# Mutations at the interface of a minibinder and an LppP/LprE lipoprotein

The target was the LppP/LprE lipoprotein of Corynebacterium variabile: MDPDSPVITSHTADVPAPELDGMTWVYHGESNYDPCAALSYATVVQSEVGDAQFQSQLMLFHDGEYLGVGTDTVQQHTEVVDSGDDFVTVRYKDYEALRDSGEPFAAAPKYTTVVTYRWVGDHVEPEGRIPNLD

The starting design was a 78-residue minibinder: GKYKLRLPFPVSKKTSRKELYQLAYKALKELEKNPELASALKKYAKKHGDDPIEAIFFALLVQKHNPKSGIAELEFDN

Structure prediction before any mutation:
């Protein structure tokens, strides 16, 4: 794996912009990038402006070529918890579940959902519910 | 101590997720005009491993779900 690959940073501008004007994506080295892997990832986080850094996104690659992003909306706290040659398993903070629980913001750590992205021969298939879409 | 932040924005079920992010940022910028409250929210959010804007965003998300409950408020204790 090569988390320092310029292929990663050459594509951060291709990620749809954070949903706050003037913000950009920043790559901090979180990746299993491998040009020989059926699926690899990199994570990016919103640029820090005061106390306003909270958006994140997952970048996906097949055989070293950039495919796009893991979710149609930006997410908070994108955490890769497992990965292999053809899959990436991500834990997302689930604000919809927290809202529906009626509990206060302090309970947020209890509400996550897990999604596994898998290369299925001709595309990436997400397994699980992608949260925070509405 | 206990704190309360009022978020007087027109939020309803029709308010998009993108609009909620933008309103949360706007609220954070207004909060900077009250340094004592801003510092208190920062301590509260960091206690739970998060940034202040996430707490504001969540309060707006709750209001979107129940818009007839009045003005969104964020109550916290640090």

All structures, and every verdict on whether binding rose, fell or held, were computed rather than measured. Each candidate was built on the template, meaning the best design up to that point. Residues belong to the binder unless identified as the target's.

## The binding site

In the starting model, binder helix 1 placed Y21 against target E19, F54, Q55, V74 and Q76, and Y25 against target L20, M23 and A52. Helices 2 and 3 met a helical region of the target, where Y44, A55 and F58 gathered around target F105. D50, in the loop between these helices, and nearby E54 formed salt bridges with target K93.

## Helices 1 and 3 and the loop at D50

Variant Q22→N/I53→T behaved in the model as an improved binder and became the template. Q22 had only grazed the target, whereas the shorter N22 rested against target L20 and D21 and hydrogen-bonded to the latter's backbone. In helix 3, T53 kept the contact with target F54 but gave up target A52. The new hydrogen bond may have helped, although neither mutation was tested alone.

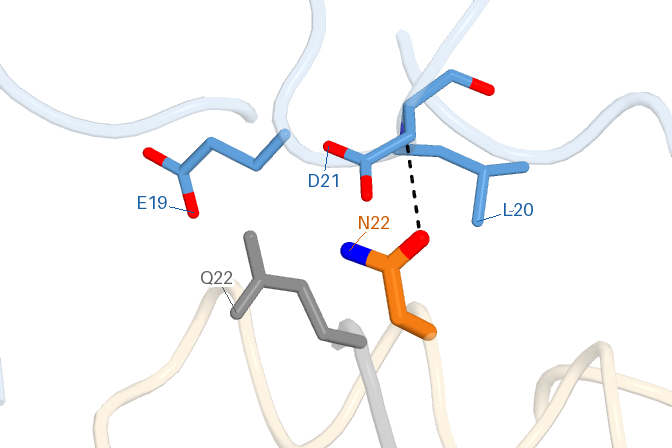
Q22→N beside target E19, L20 and D21, with the old side chain gray, the new one orange and target residues blue. The close-ups each come from a single predicted structure, whose polar contacts are dashed; the text goes by what most predictions agree on, which may be fewer bonds.

What K18→F/F58→V produced was weaker predicted binding, and the template was retained. F18 stayed against target E19 but could not reproduce the lysine's salt bridge with target D21. The smaller V58 still touched target Y95, L98 and F105 but no longer reached target R99. Either the lost charge or the reduced nonpolar surface could have been responsible.

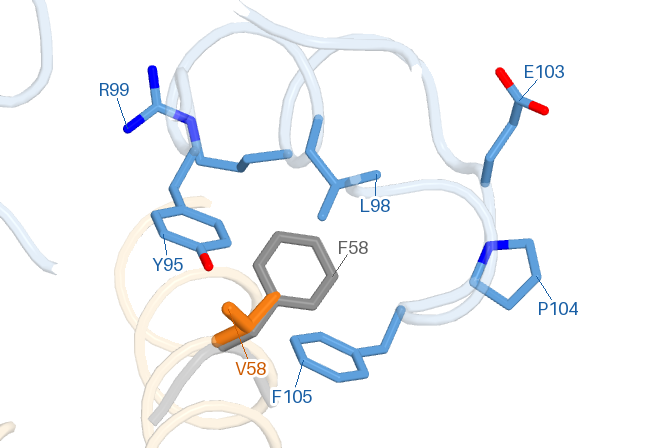
F58→V among target Y95, L98, R99 and F105.

Under H65→K, the modelled interaction was essentially undisturbed, and the mutation was not adopted. In helix 3, H65 had hydrogen-bonded to target R99 and D134. K65 instead formed a salt bridge with target D100 while bringing its positive charge close to target R99, so gains and losses plausibly cancelled.

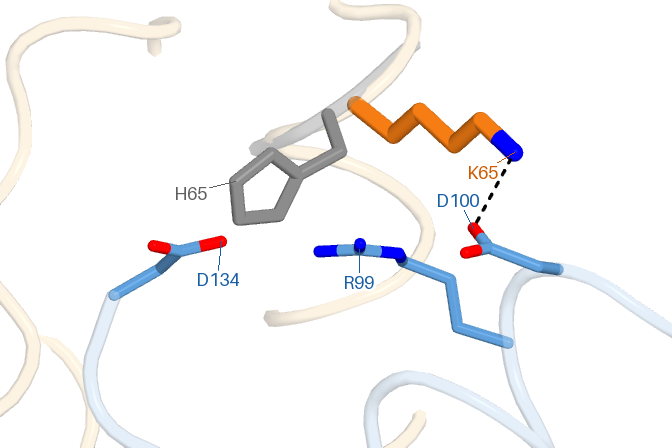
H65→K near target R99, D100 and D134.

Given Y25→G/D50→Q, the model expected greatly diminished binding, and the candidate was dropped. Glycine removed the ring that had covered target L20, V49 and A52, and neighbouring N22 also lost packing. The neutral Q50 remained against target F105, without the aspartate's salt bridge to target K93 or hydrogen bond to target H77. Glycine may also have loosened helix 1, but the two mutations' costs could not be separated.

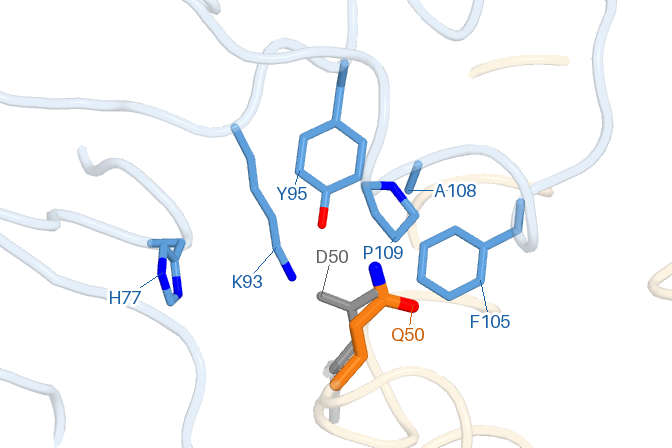
D50→Q near target H77, K93 and F105.

After G49→W/E54→Q/K64→Y/H65→N, the binder was predicted to bind far more loosely, leaving the template in place. In the loop, W49 reached target K93, F105 and A108, while Y64 and N65 in helix 3 both engaged target R99. Q54 hydrogen-bonded to target K93 but lost the glutamate's bonds to target H77 and Y95 and its contact with target F105. The added contacts apparently did not compensate, though no single mutation could be blamed.

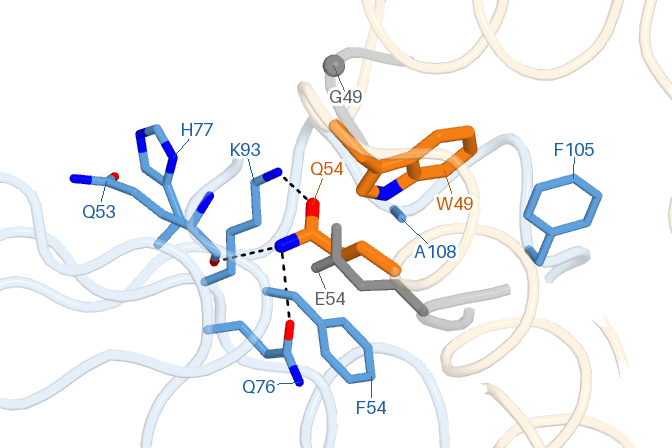
E54→Q and G49→W with target F54, Q76, H77, K93 and F105.

With L61→D/V62→Q installed, the design was predicted to be an equivalent binder, and neither mutation was kept. Both helix 3 positions had lain at the fringe of the interface. D61 gained a salt bridge with target R99, while Q62 stayed marginal. Losses elsewhere, including the contact between F58 and target Y95, may have offset the new charge pair.

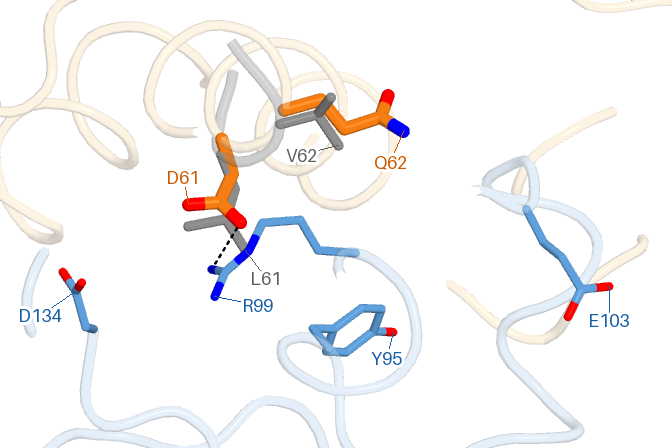
L61→D and V62→Q near target Y95, R99 and E103.

## The face of helix 1 and the contacts around target F105

Variant Y25→K/Y44→F behaved as a compromised binder in the prediction and was set aside. K25 retained target L20 but not target V49 or A52. In helix 2, F44 still lay against target F105 and A106, but lacked the hydroxyl that had bonded to the latter's backbone. Each mutation thus removed an interaction that may have mattered.

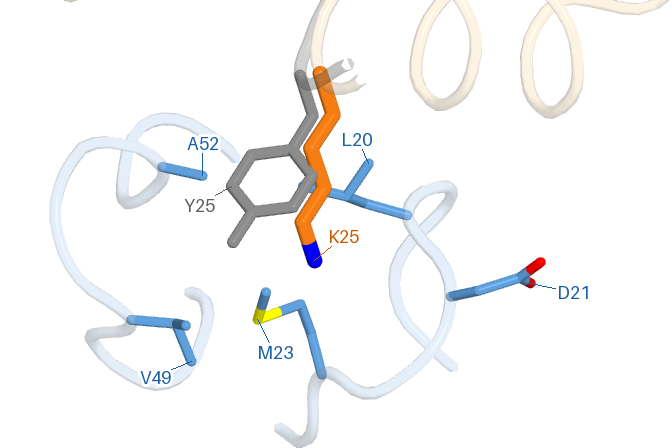
Y25→K beside target L20, V49 and A52.

What R17→Q/G49→A/A55→S/L61→K produced was much weaker computed binding, so none was carried forward. Q17, in helix 1, exchanged contacts with target N132 and D134 for hydrogen bonds to target E19 and the backbone of target V74. The polar S55 only skimmed target F105, against which alanine had fitted, and A49 and K61 made little or no contact. The cause could not be assigned to one position.

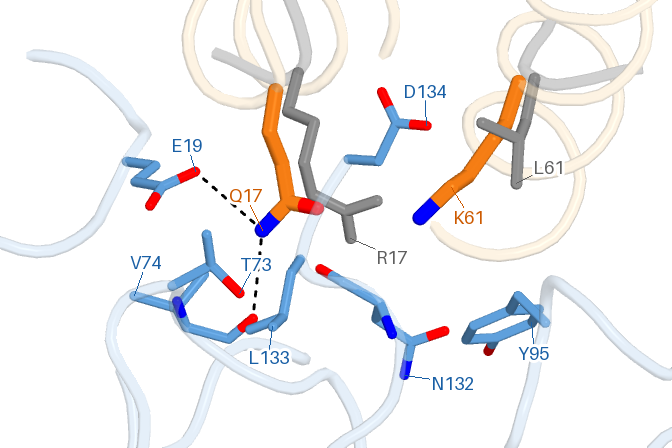
R17→Q and L61→K near target E19, V74, N132 and D134.

Due to Y25→R, the predicted interaction was undermined, and tyrosine was retained. R25 touched target L20 and hydrogen-bonded to the backbone of target D21, but left target V49 and A52 uncovered. This single mutation suggested that the largely nonpolar patch preferred a broad ring to a flexible, charged chain, consistent with the earlier glycine and lysine candidates.

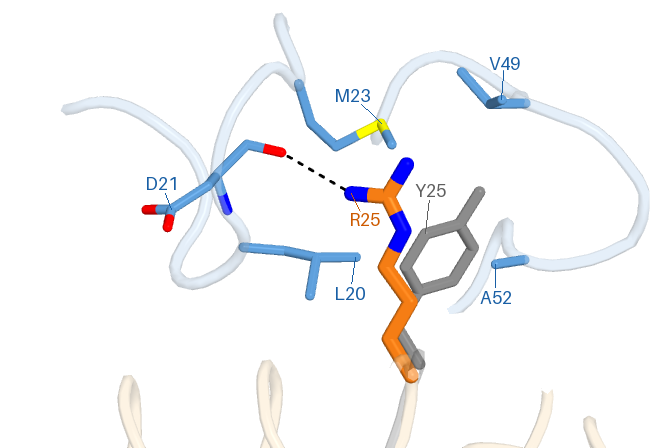
Y25→R beside target L20, D21, V49 and A52.

Given Y21→K/Y44→W/E54→H/F58→W, binding was expected to be sharply diminished, and the template stood. K21 gained a salt bridge with target E19 but lost target V74 and Q76. W44 lost the backbone hydrogen bond to target A106, H54 lost the bonds to target H77 and Y95, and W58 traded target Y95 and R99 for target P104. The larger rings appeared to fit no better, although their individual effects remained unknown.

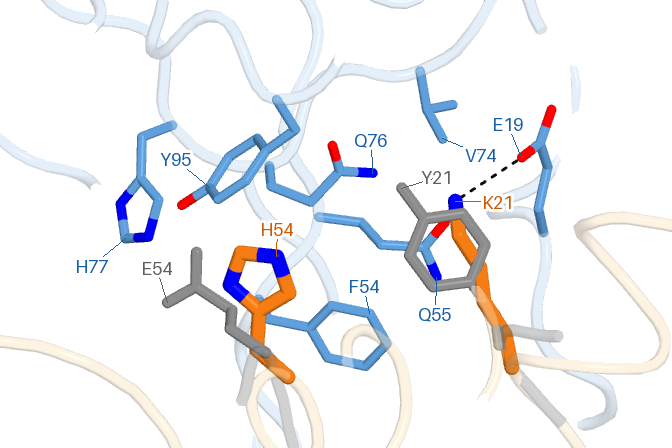
Y21→K and E54→H among target E19, F54, Q76, H77 and Y95.

## The surface around target Q76, K93 and Y95

With D50→E installed, the design proved an equivalent binder in the model, and the template was unchanged. The longer loop residue preserved the salt bridge with target K93 and the contact with target F105. It lost the hydrogen bond to target H77, which therefore seemed dispensable.

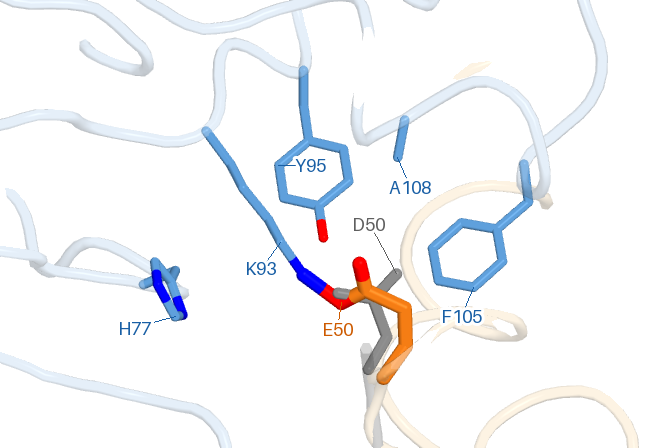
D50→E near target H77, K93 and F105.

Variant F57→Y was predicted to behave much like the template and was not adopted. Both rings leaned from helix 3 onto target Q76. The added hydroxyl found no hydrogen-bonding partner on the target, which probably explained the lack of effect.

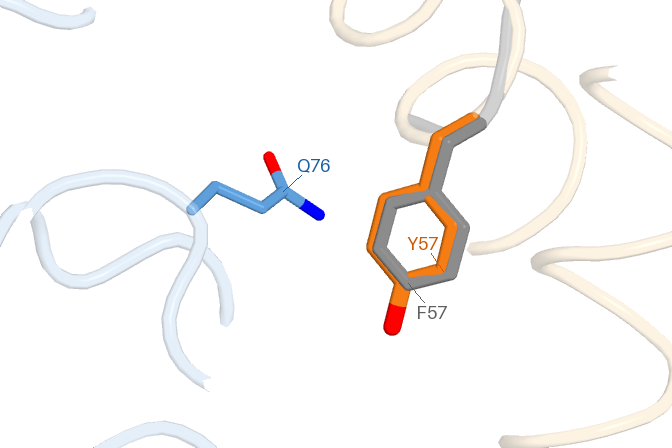
F57→Y beside target Q76.

What F57→W produced was tighter predicted binding, and this candidate became the template. Phenylalanine had reached only target Q76, whereas the larger indole also met target F54 and Y95. E54 gained packing against target Y95 as well. Since tyrosine had made no difference, the benefit likely came from a ring system wide enough to reach both target aromatics.

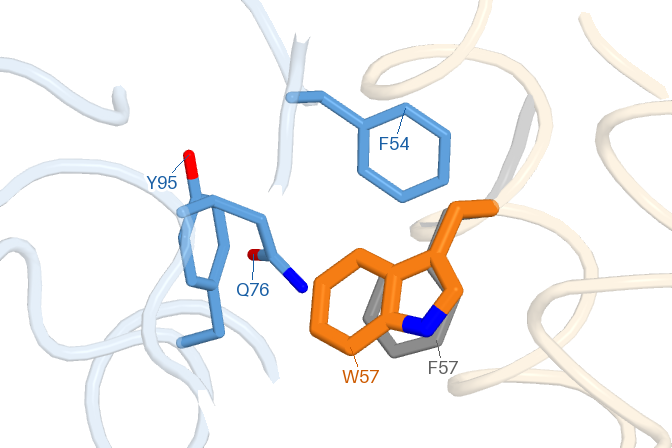
F57→W with target F54, Q76 and Y95.

## Strand 2, the helices and the loop facing target K93

Due to L74→H, the modelled interaction was severely undermined, and the candidate was rejected. L74, in strand 2, had made no lasting contact with the target, while H74 touched target F105. H48 shifted from target A106 to target P109, and R17 and N22 lost hydrogen bonds to the target backbone. These changes hinted at a shifted binder but did not clearly explain so large a loss.

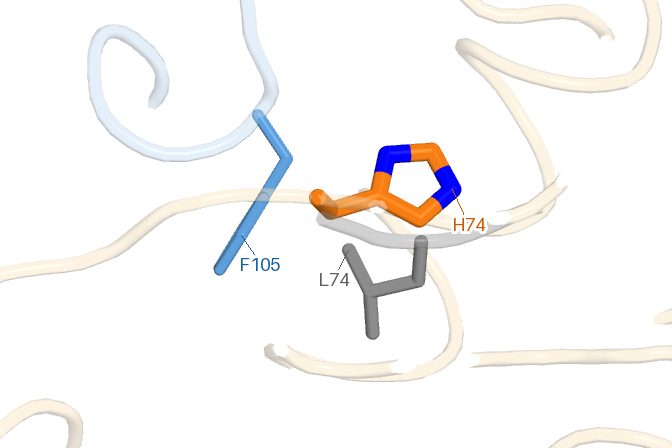
L74→H near target F105.

After Y21→N/N22→Y/H48→L/W57→Q, the binder was expected to bind much more loosely, and the template was kept. The mutations removed the Y21 and W57 rings from around target F54 and Q76, the amide bonded to target D21, and the histidine against target A106. The candidate could not be placed reliably on the target, so its new contacts were unknown.

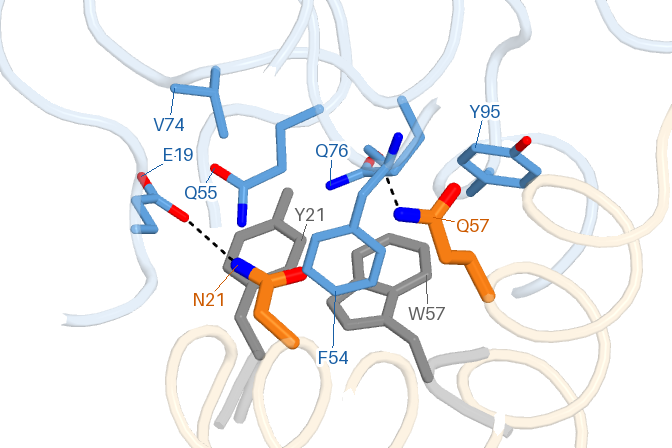
Y21→N and W57→Q with target E19, F54, Q76 and Y95.

With H48→N, the model anticipated essentially unaltered binding, so the template stayed as it was. In helix 2, N48 kept the contact with target A106, hydrogen-bonded to its backbone and reached target P109, while its own backbone bonded to target K93. W57 meanwhile lost target F54, possibly cancelling these gains.

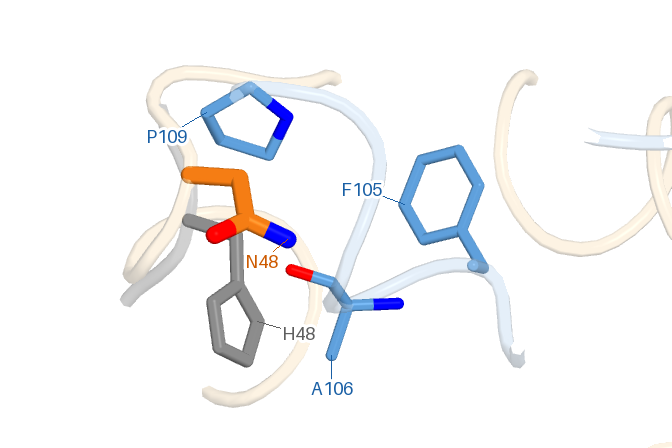
H48→N beside target F105, A106 and P109.

With H48→N/D50→S/D51→S/L74→H installed, the design was predicted to be a superior binder and became the template. N48 hydrogen-bonded to the backbone of target F105 and touched target A106 and P109. S50 replaced the aspartate's salt bridge to target K93 with a hydrogen bond, and E54 now paired with that lysine. S51 kept a bond to the backbone of target Q53 and lay against target D51, so removing the binder's charge there may have eased repulsion. H74, harmful alone, no longer touched the target. Because H48→N alone had been neutral, the gain presumably involved the serines or the combination.

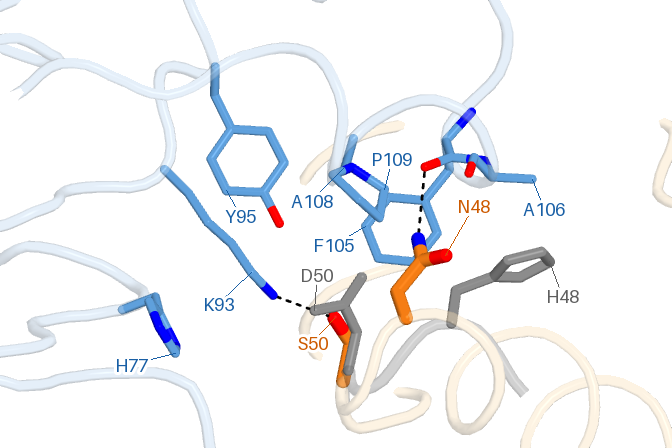
D50→S and H48→N near target K93, F105, A106 and P109.

Variant Y25→Q/L28→F/E54→R/A55→M behaved as a severely compromised binder in the model and was discarded. No dependable bound arrangement emerged. In the template, Y25 had covered target L20, M23, E48 and A52, and L28 had met target D51 and A52. Reversing the charge of E54 beside target K93, or enlarging A55 against target F105, could also have disrupted the fit.

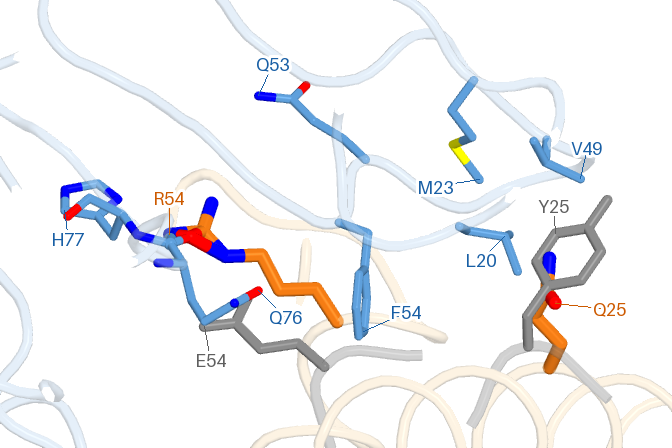
E54→R and Y25→Q with target L20, M23, F54 and Q76.

## The interface as a whole

The best design carried Q22→N/H48→N/D50→S/D51→S/I53→T/F57→W/L74→H and was predicted to bind far better than the starting design, with a confidently modelled interface.

Its sequence was: GKYKLRLPFPVSKKTSRKELYNLAYKALKELEKNPELASALKKYAKKNGSSPTEAIWFALLVQKHNPKSGIAEHEFDN

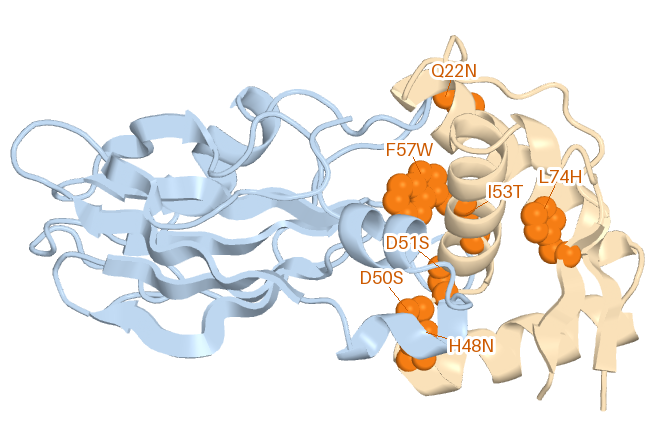
The final complex, with the target pale blue, the binder pale orange and side chains that differ from the start as orange spheres.

The predictions favored aromatic coverage of the target's nonpolar patches. The clearest evidence was for tryptophan at position 57, spanning target F54, Q76 and Y95, and tyrosine at 25, over target L20 and A52. Y21 against target F54 and Q76, and Y44, F58 and a small A55 around target F105, completed this surface, although they were changed only in combinations.

Among polar residues, the favored design had glutamate at 54 for target K93 and Y95, arginine at 17 and asparagines at 22 and 48 for the target backbone, and small neutral serines at 50 and 51. New salt bridges from positions 61 and 65 brought no predicted gain. The predictions argued against replacing the helix 1 tyrosines with small or flexible side chains, against removing or reversing the charge at 54, and against introducing histidine at 74 on its own.